Designing an Antibody Fv Against Glutaredoxin

The target is glutaredoxin, a small enzyme that uses glutathione to reduce disulfide bonds; the sequence shown may be one domain of it.

Target sequence: MKPVQIYTTPTCGYCAAAKRLLTSKGVSYAEVDVAAHPARRAEMMERAGGRRTVPQIFIDGQHVGGCDDLYELNETGKLDPMLQD

The binder is an antibody Fv, a heavy-chain variable domain paired with a light-chain one.

Starting design: VH: QVQLEQSGAEVKKPGSSVKVSCKASGPGRTAGFYSWVRQAPGQGLEWMGRIMIAIGIANYAQKFQGRVTFTADKSTATSYMELRSLKSEDTAVYYCARSSRRSGGYAMDVWGLGTTVTVSS VL: DIVMTQSPLSLPVIPGEPASISCRSSQSLLSSDGDFYLDWYLQKPGQSPQLLIYLASNRFSGVPDRFSGSGSGTDFTLTISRVEAEDVGVYYCLQSVEFPPYTFGGGTKLEIK

Predicted structure:
Amino acid sequence: MKPVQIYTTPTCGYCAAAKRLLTSKGVSYAEVDVAAHPARRAEMMERAGGRRTVPQIFIDGQHVGGCDDLYELNETGKLDPMLQD
Amino acid sequence: QVQLEQSGAEVKKPGSSVKVSCKASGPGRTAGFYSWVRQAPGQGLEWMGRIMIAIGIANYAQKFQGRVTFTADKSTATSYMELRSLKSEDTAVYYCARSSRRSGGYAMDVWGLGTTVTVSS
Amino acid sequence: DIVMTQSPLSLPVIPGEPASISCRSSQSLLSSDGDFYLDWYLQKPGQSPQLLIYLASNRFSGVPDRFSGSGSGTDFTLTISRVEAEDVGVYYCLQSVEFPPYTFGGGTKLEIK
């Protein structure tokens, strides 16, 4: 499985939904809580092309986007190939 | 290509509620956001809110917060708009429209034909 | 909420002549991804709205090339290089630059003289 990193906040419904989808694929993701750390939010924004919202998802270092982007990749059959070694 | 089918016209009394459906068909029908937009007679378009039917999360324009509820049935790719405590100024055509980032930002590239809701005593 | 102001409210044109419709926003529509999240829709008489232009300047599939969008920041223009009779209707701009709510302009009615 490719490494996955997700930036979140504790009460974000879209974040919870993105994590549920990743878990359903058997993916172990690294979660970064940006509510507690301004530096980690700034890091997210820099890597996500300036996007300020959560979640932001990275697969093998590549920016996938947010929850809606992740679900669209899954609906079109593109997510599984991105996750596989 | 997604296609949207809306439920039929409704006549309602003030103080009641209405629930309008929007069934999506075609590939990718559960992806993206489904917006509700209304148009009162002789007036412009008014964005009411959106729902992501894949996960059931909705966002509402402030004007409608507390009066409208969007729900979805993912198995049938159908979204619902329920507007409560109807007033005569809620008389309008209610459109559903779909957007996804694959079709260019959040632009609404597919629209239903609209559902006329008339509120009168 | 971002306020969208369209002008003119009514635009009578002679077929074959150019037309321009202005949309102004109360805040910049520039997203951090570098795009302007401004769309144009046409509602022909008795019909649902249809998408013409997305992200300020991109023609949607099937839209004739006489339609073009331009502008940046807070000022945007829809241009029709040569108006045809089938172009009559009401034109709306919409912003979607931030997390909801999205907001429409008030509309511009294009009609044949």

Residues are numbered straight along each chain. Every structure here, and every verdict on binding, comes from computer modelling; nothing was measured in a laboratory.

The site combines helices and loops on the target. The helices offer Tyr14 and Tyr71, which are aromatic, and an acidic group: Asp68, Asp69, Glu72 and Glu75. The loops offer Gly49, Gly50 and two basic residues, Arg51 and Arg52. In the starting model, heavy-chain Phe33, Ile55 and Ile57 pack on the target's Tyr14, heavy-chain Arg101 and Arg102 form salt bridges with its Asp69 and Glu72, and light-chain Phe99 also packs on Tyr14.

Each variant below changes the parent sequence, meaning the best design so far. If a variant does better, its swaps are kept and it becomes the parent; otherwise they are dropped.

1. What happens when heavy-chain G28A, in CDR-H1, is paired with light-chain F99D, in CDR-L3? Prediction: the modelled interface improves greatly, and both swaps are kept. Light-chain Phe99 packed on the target's Tyr14, whereas Asp99 only grazes Arg52 and Thr53. Heavy-chain Ala28 makes light contact with Glu72, Glu75 and Thr76, where Gly28 had no steady contact. Nearby, the backbones of heavy-chain Arg29 and Thr30 gain hydrogen bonds to Glu75. An acidic side chain near the target's Arg52 may help, but the two swaps are not separated.

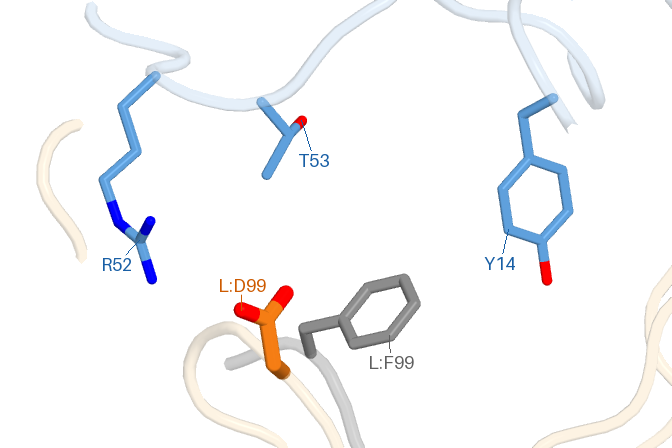
Light-chain F99D, with the old side chain in gray, the new one in orange and the target's Tyr14, Arg52 and Thr53 in blue. In every panel, a dashed line is a polar contact in that particular model; the text goes by what most predictions agree on, which may be fewer bonds.

2. Can heavy-chain Phe33, in CDR-H1, take a hydroxyl while a nearby CDR-H2 arginine turns aromatic? The swaps are heavy-chain F33Y and R50F. Prediction: this variant is expected to reduce affinity severely, so the parent sequence stands. Phe33 packs on the target's Tyr14 and Asp68, and Arg50 lightly touches Tyr14. After the swaps, the model places neither new side chain with confidence, so their contacts cannot be read and the blame cannot be divided.

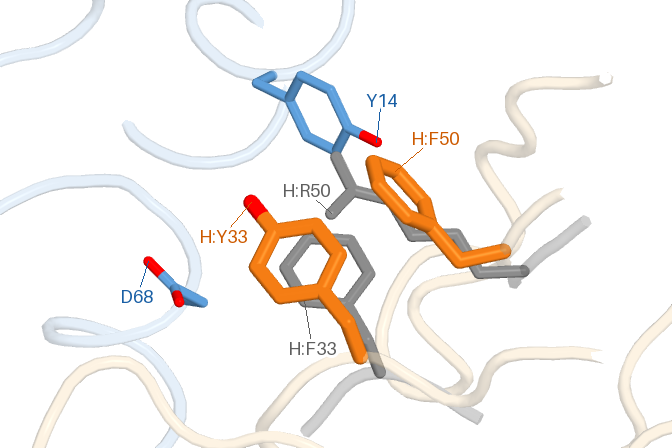
Heavy-chain F33Y and R50F beside the target's Tyr14 and Asp68.

3. Does heavy-chain Thr30, in CDR-H1, need its hydroxyl? This variant combines heavy-chain T30I with light-chain S31D and P100S, in CDR-L1 and CDR-L3. Prediction: it is predicted to bind much worse, and nothing is carried forward. Thr30 holds the target's Glu75 through its backbone, its side chain and packing; Ile30 loses only the side-chain hydrogen bond. The two light-chain positions make no steady contact before or after, though neighbouring Glu98 moves its packing from Arg52 to Thr53 and hydrogen-bonds there. These modest changes do not explain so large a drop.

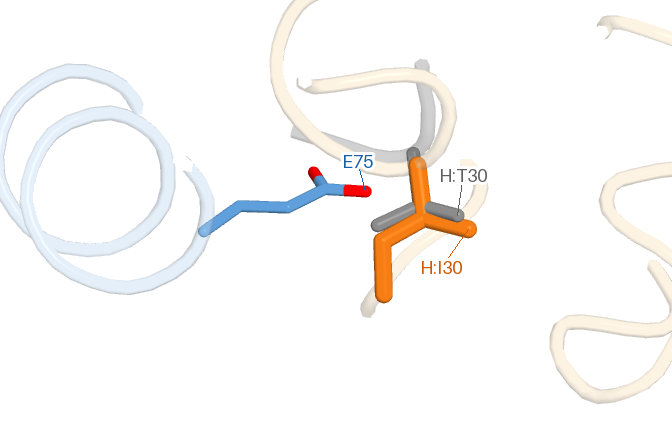
Heavy-chain T30I beside the target's Glu75.

4. What if the same CDR-H1 position becomes acidic and its neighbour becomes a larger aromatic? The swaps are heavy-chain T30E and F33W. Prediction: the modelled interface deteriorates badly, and the parent sequence is unchanged. Glu30 still packs on the target's Glu75 but loses both of Thr30's hydrogen bonds to it. Trp33 keeps the packing on Tyr14 and replaces packing on Asp68 with a hydrogen bond. The likeliest reason is repulsion between Glu30 and Glu75, two like charges, although F33W is not cleared.

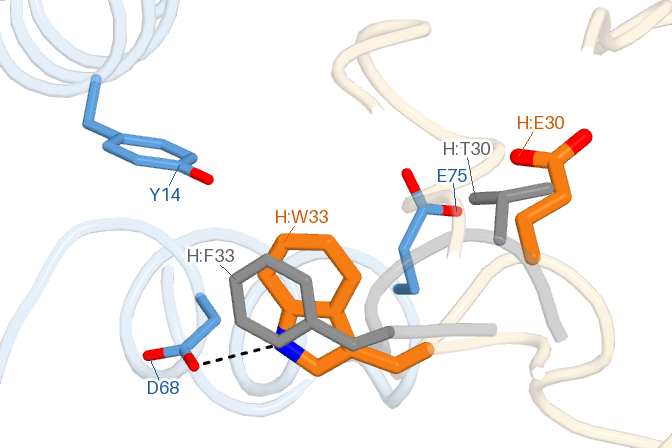
Heavy-chain T30E and F33W beside the target's Tyr14, Asp68 and Glu75.

5. How much does the site depend on greasy side chains? Here heavy-chain F33T and I55T, in CDR-H1 and CDR-H2, join light-chain S32D, in CDR-L1. Prediction: far weaker binding is expected, and the swaps are dropped. The binder settles in a different pose. Phe33 and Ile55 both packed on the target's Tyr14; Thr33 only brushes it, and Thr55 brushes Arg20 and Tyr71 instead. Light-chain Ser32 gives up its hydrogen bond to the backbone of Gly50, while Asp32 bonds to Thr9 and Thr11. Small, polar threonines probably cannot fill the space left by the two greasy residues.

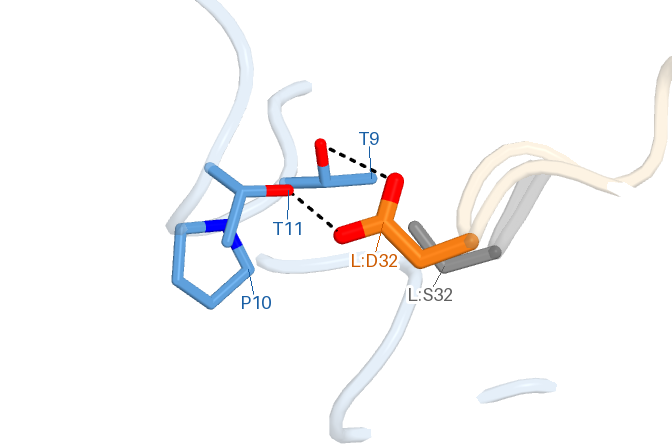
Light-chain S32D near the target's Thr9, Pro10 and Thr11, with the old binder laid onto the new pose.

6. Are two heavy-chain arginines, one in CDR-H1 and one in CDR-H3, expendable? The swaps are R29I and R102G. Prediction: the variant is predicted to bind much more weakly, leaving the parent sequence in place. Arg29's backbone hydrogen bond to the target's Glu75 fades to a light touch, and Arg102's packing on Glu72 vanishes. Thr30 also stops packing on Glu75, and Arg101 on Arg51. Removing two positive charges beside an acidic patch is a plausible cause, with the shares unknown.

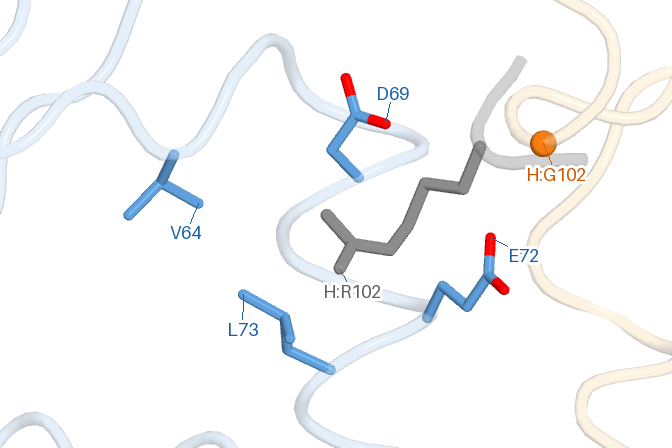
Heavy-chain R102G near the target's Val64, Asp69, Glu72 and Leu73.

7. What if R102G returns with greasier neighbours? This variant carries heavy-chain A28V, in CDR-H1, and S100M and R102G, in CDR-H3. Prediction: it is predicted to bind worse, and the parent sequence remains. Val28 touches only Glu75, while Met100 and Gly102 have no steady contact; their predecessors both met Glu72. Arg101 leaves Arg51, forms a salt bridge with Glu72 and hydrogen-bonds to the backbone of Asp68. Those look like gains, so the contacts leave the decline only partly explained.

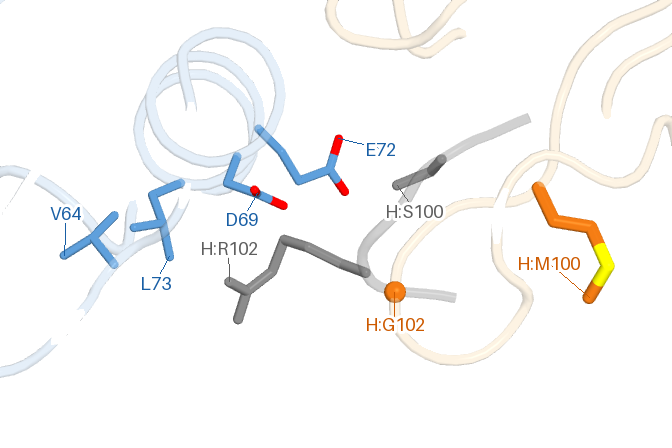
Heavy-chain S100M and R102G near the target's Val64, Asp69, Glu72 and Leu73.

8. Is there room for bulk at the edges? The swaps are heavy-chain A28Y and S100A, with light-chain S32R. Prediction: the modelled interface deteriorates sharply, and all three swaps are discarded. Arg32 packs on the target's Met45 and Gly50 but loses Ser32's hydrogen bond to the backbone of Gly50. Tyr28 only grazes Glu75, and Ala100 no longer touches Glu72. Heavy-chain Arg29 also loses its backbone hydrogen bond to Glu75. The large Tyr28 may crowd this loop, though the variant cannot isolate it.

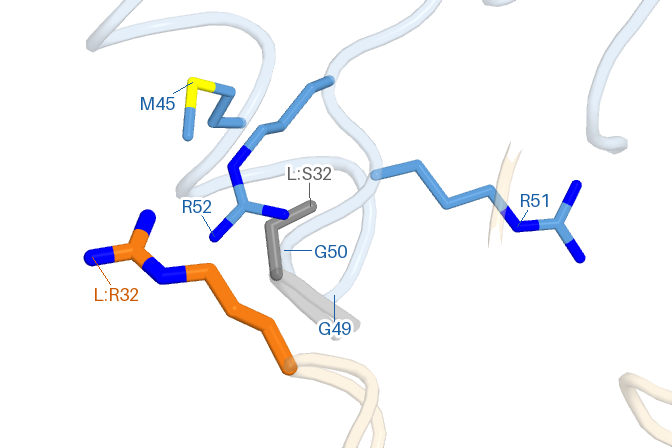
Light-chain S32R near the target's Met45, Gly49, Gly50, Arg51 and Arg52.

9. Can CDR-H1 tolerate a proline? Heavy-chain A31P and F33W are tested with light-chain D99P. Prediction: affinity is expected to fall heavily, so the parent sequence stays. The pose shifts, and the backbone hydrogen bonds from Arg29, Thr30 and Ala31 to the target's Glu75 all disappear. Pro31 still packs on Glu72 and Glu75, and Trp33 packs on Tyr14 and hydrogen-bonds to Asp68. Light-chain Pro99 touches nothing. Proline's rigidity may disturb the loop, but three swaps changed together.

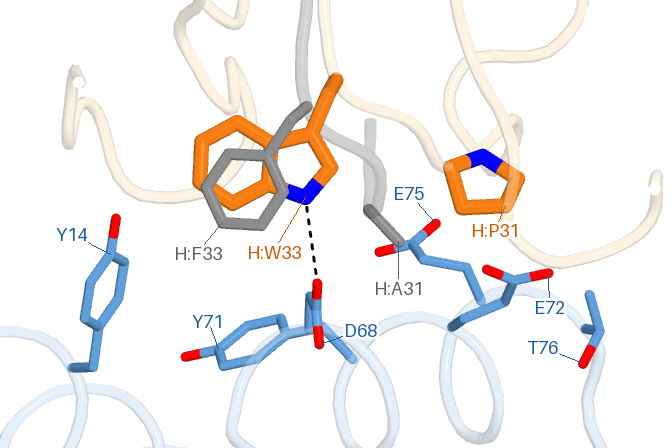
Heavy-chain A31P and F33W near the target's Tyr14, Asp68, Tyr71, Glu72, Glu75 and Thr76.

10. Will a greasy but non-aromatic residue serve at heavy-chain position 33? F33L comes with A28V, also in CDR-H1. Prediction: this variant is predicted to bind far worse, and neither swap is kept. Val28 gains packing on the target's Glu72 and Thr76, yet Leu33 only skims Tyr14 and Asp68, where Phe33 packed. Thr30 also loses its packing on Glu75. Leucine's lack of an aromatic ring is a reasonable explanation, though A28V may contribute.

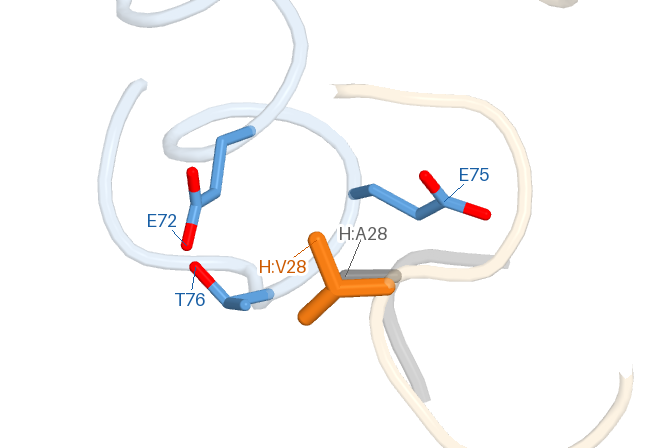
Heavy-chain A28V near the target's Glu72, Glu75 and Thr76.

11. If a hydrogen bond survives a swap, does the binding survive too? Heavy-chain N59D, in CDR-H2, is joined by Y106I, in CDR-H3. Prediction: the modelled interface becomes much worse, and the parent sequence holds. Asp59 keeps Asn59's hydrogen bond to the target's Tyr14. Ile106 loses Tyr106's faint contact with Asp68, Thr30 stops packing on Glu75, and Arg101 moves away from Arg51. Nothing in these contacts accounts for the size of the fall.

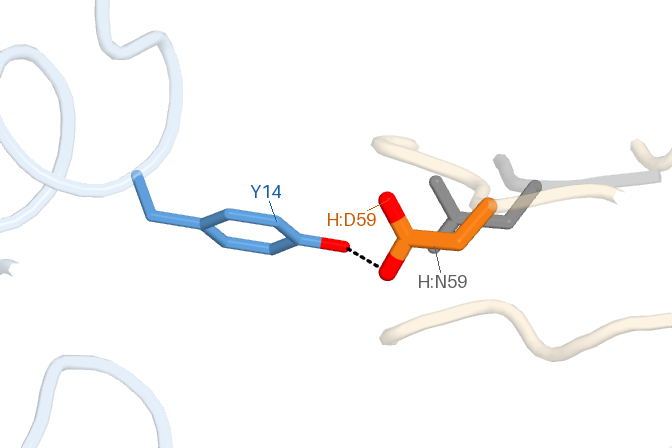
Heavy-chain N59D beside the target's Tyr14.

12. What does a new acid in CDR-H3 do while an old one leaves CDR-L1? The swaps are heavy-chain S100D and light-chain D33V. Prediction: binding is predicted to be far weaker, and both are dropped. The pose shifts. Light-chain Asp33 packed on the target's Gly50, but Val33 reaches nothing, and Asp100 loses Ser100's light touch on Glu72. Salt bridges from Arg29 to Glu72 and from Arg101 to Asp68 do not rescue the prediction. A negative charge brought towards acidic Glu72 is probably unwelcome.

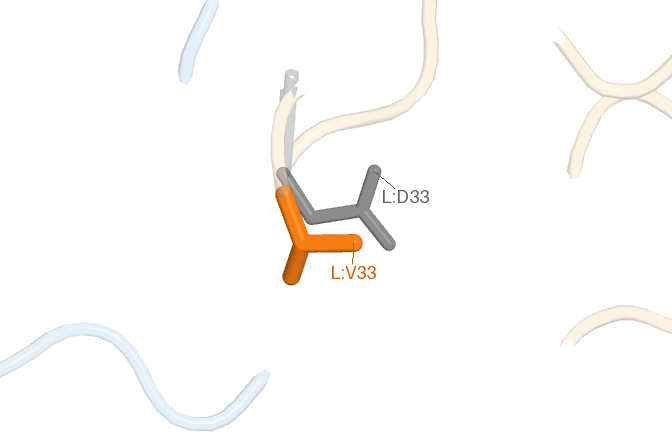
Light-chain D33V, with the old binder laid onto the new pose and no target residue close enough to be drawn.

13. Are isoleucine and leucine interchangeable at heavy-chain position 55, in CDR-H2? I55L is paired with light-chain D99M. Prediction: the variant is expected to reduce affinity greatly, so the parent sequence continues. Ile55 packs on the target's Tyr14, Ala17 and Tyr71, while Asp99 grazes Arg52 and Thr53. Neither replacement is placed with confidence. Leucine is as greasy as isoleucine, so lost greasiness at position 55 cannot be the explanation; the contacts offer no better one.

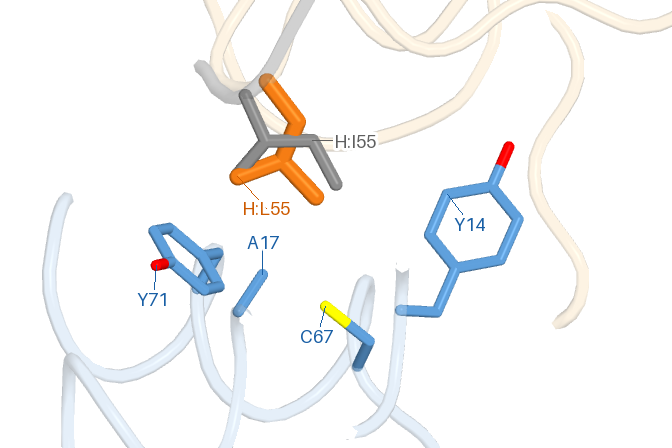
Heavy-chain I55L near the target's Tyr14, Ala17, Cys67 and Tyr71.

14. What remains if CDR-H2 is stripped back and CDR-L3 turns basic? The swaps are heavy-chain R50G and I57S, with light-chain D99R. Prediction: the modelled interface collapses to something much poorer, and the parent sequence is retained. The pose is different, and none of the three new residues has a steady contact. Ile57 had packed on the target's Gly13 and Tyr14. Losing that greasy surface to a small, polar serine probably matters, but the other swaps may too.

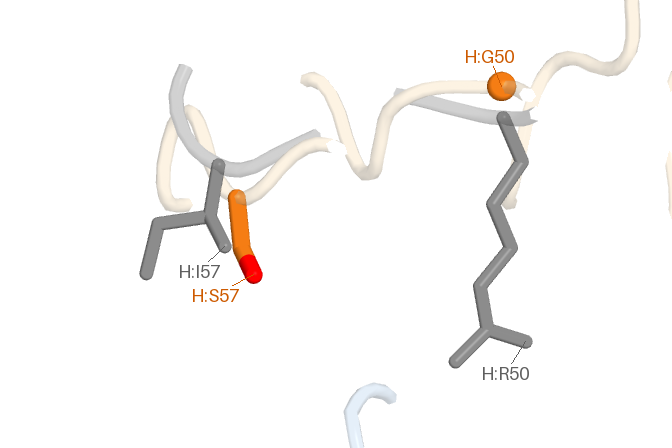
Heavy-chain R50G and I57S, with the old binder laid onto the new pose and no target residue close enough to be drawn.

15. What if T30I returns with different partners? Heavy-chain T30I, I55V and S100R span all three heavy-chain loops. Prediction: this variant is predicted to bind better, and its swaps join the parent sequence. Ile30 keeps its backbone hydrogen bond to, and packing on, the target's Glu75, losing the side-chain bond. Val55 still packs on Tyr14, Ala17 and Tyr71. Arg100 replaces Ser100's faint touch with packing and a salt bridge to Glu72, while Arg102 no longer packs there. The new pairing of opposite charges is the likeliest source of the gain, though it is not isolated.

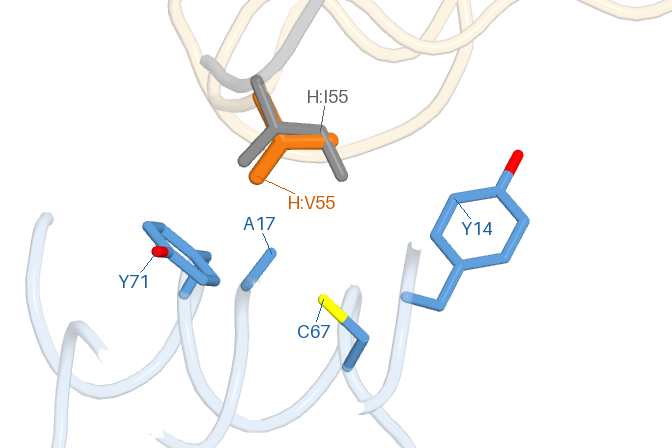
Heavy-chain I55V near the target's Tyr14, Ala17, Cys67 and Tyr71.

The best design is therefore this last variant. It carries heavy-chain G28A, T30I, I55V and S100R and light-chain F99D, and its modelled interface is far better than that of the starting design.

Final design: VH: QVQLEQSGAEVKKPGSSVKVSCKASGPARIAGFYSWVRQAPGQGLEWMGRIMIAVGIANYAQKFQGRVTFTADKSTATSYMELRSLKSEDTAVYYCARSRRRSGGYAMDVWGLGTTVTVSS VL: DIVMTQSPLSLPVIPGEPASISCRSSQSLLSSDGDFYLDWYLQKPGQSPQLLIYLASNRFSGVPDRFSGSGSGTDFTLTISRVEAEDVGVYYCLQSVEDPPYTFGGGTKLEIK

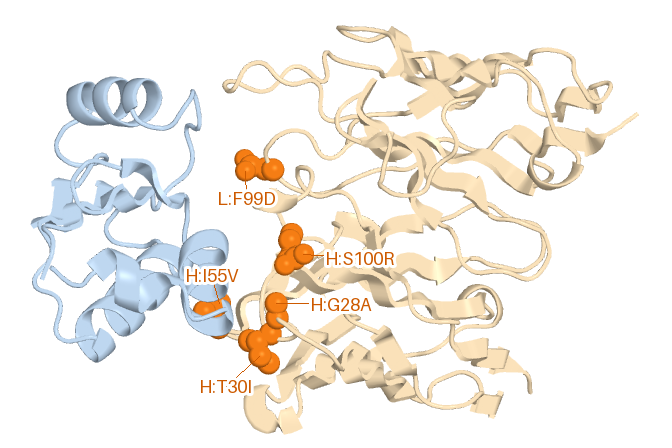
The whole final complex, with the target in pale blue, the binder in pale orange and the side chains that differ from the start as orange spheres.

What does this target want from a binder? The predictions favor a greasy heavy-chain core around the target's Tyr14 and Tyr71: phenylalanine at 33, isoleucine or valine at 55, and isoleucine at 57. Tyrosine, tryptophan, threonine and leucine at 33 all appear in variants that fare worse, always with other swaps.

Around the target's Glu72 and Glu75, they favor arginine at heavy-chain position 100 and a CDR-H1 loop whose backbone can hold Glu75. Added acid at positions 30 or 100 is best avoided, as is proline at 31. Position 30 accepts isoleucine in the final design, though T30I also appears in a variant that does badly.

On the light chain, they favor keeping Ser32 and Asp33 against Gly50, and aspartate at 99 near the basic Arg52. Because the swaps came in groups, these remain leanings rather than rules.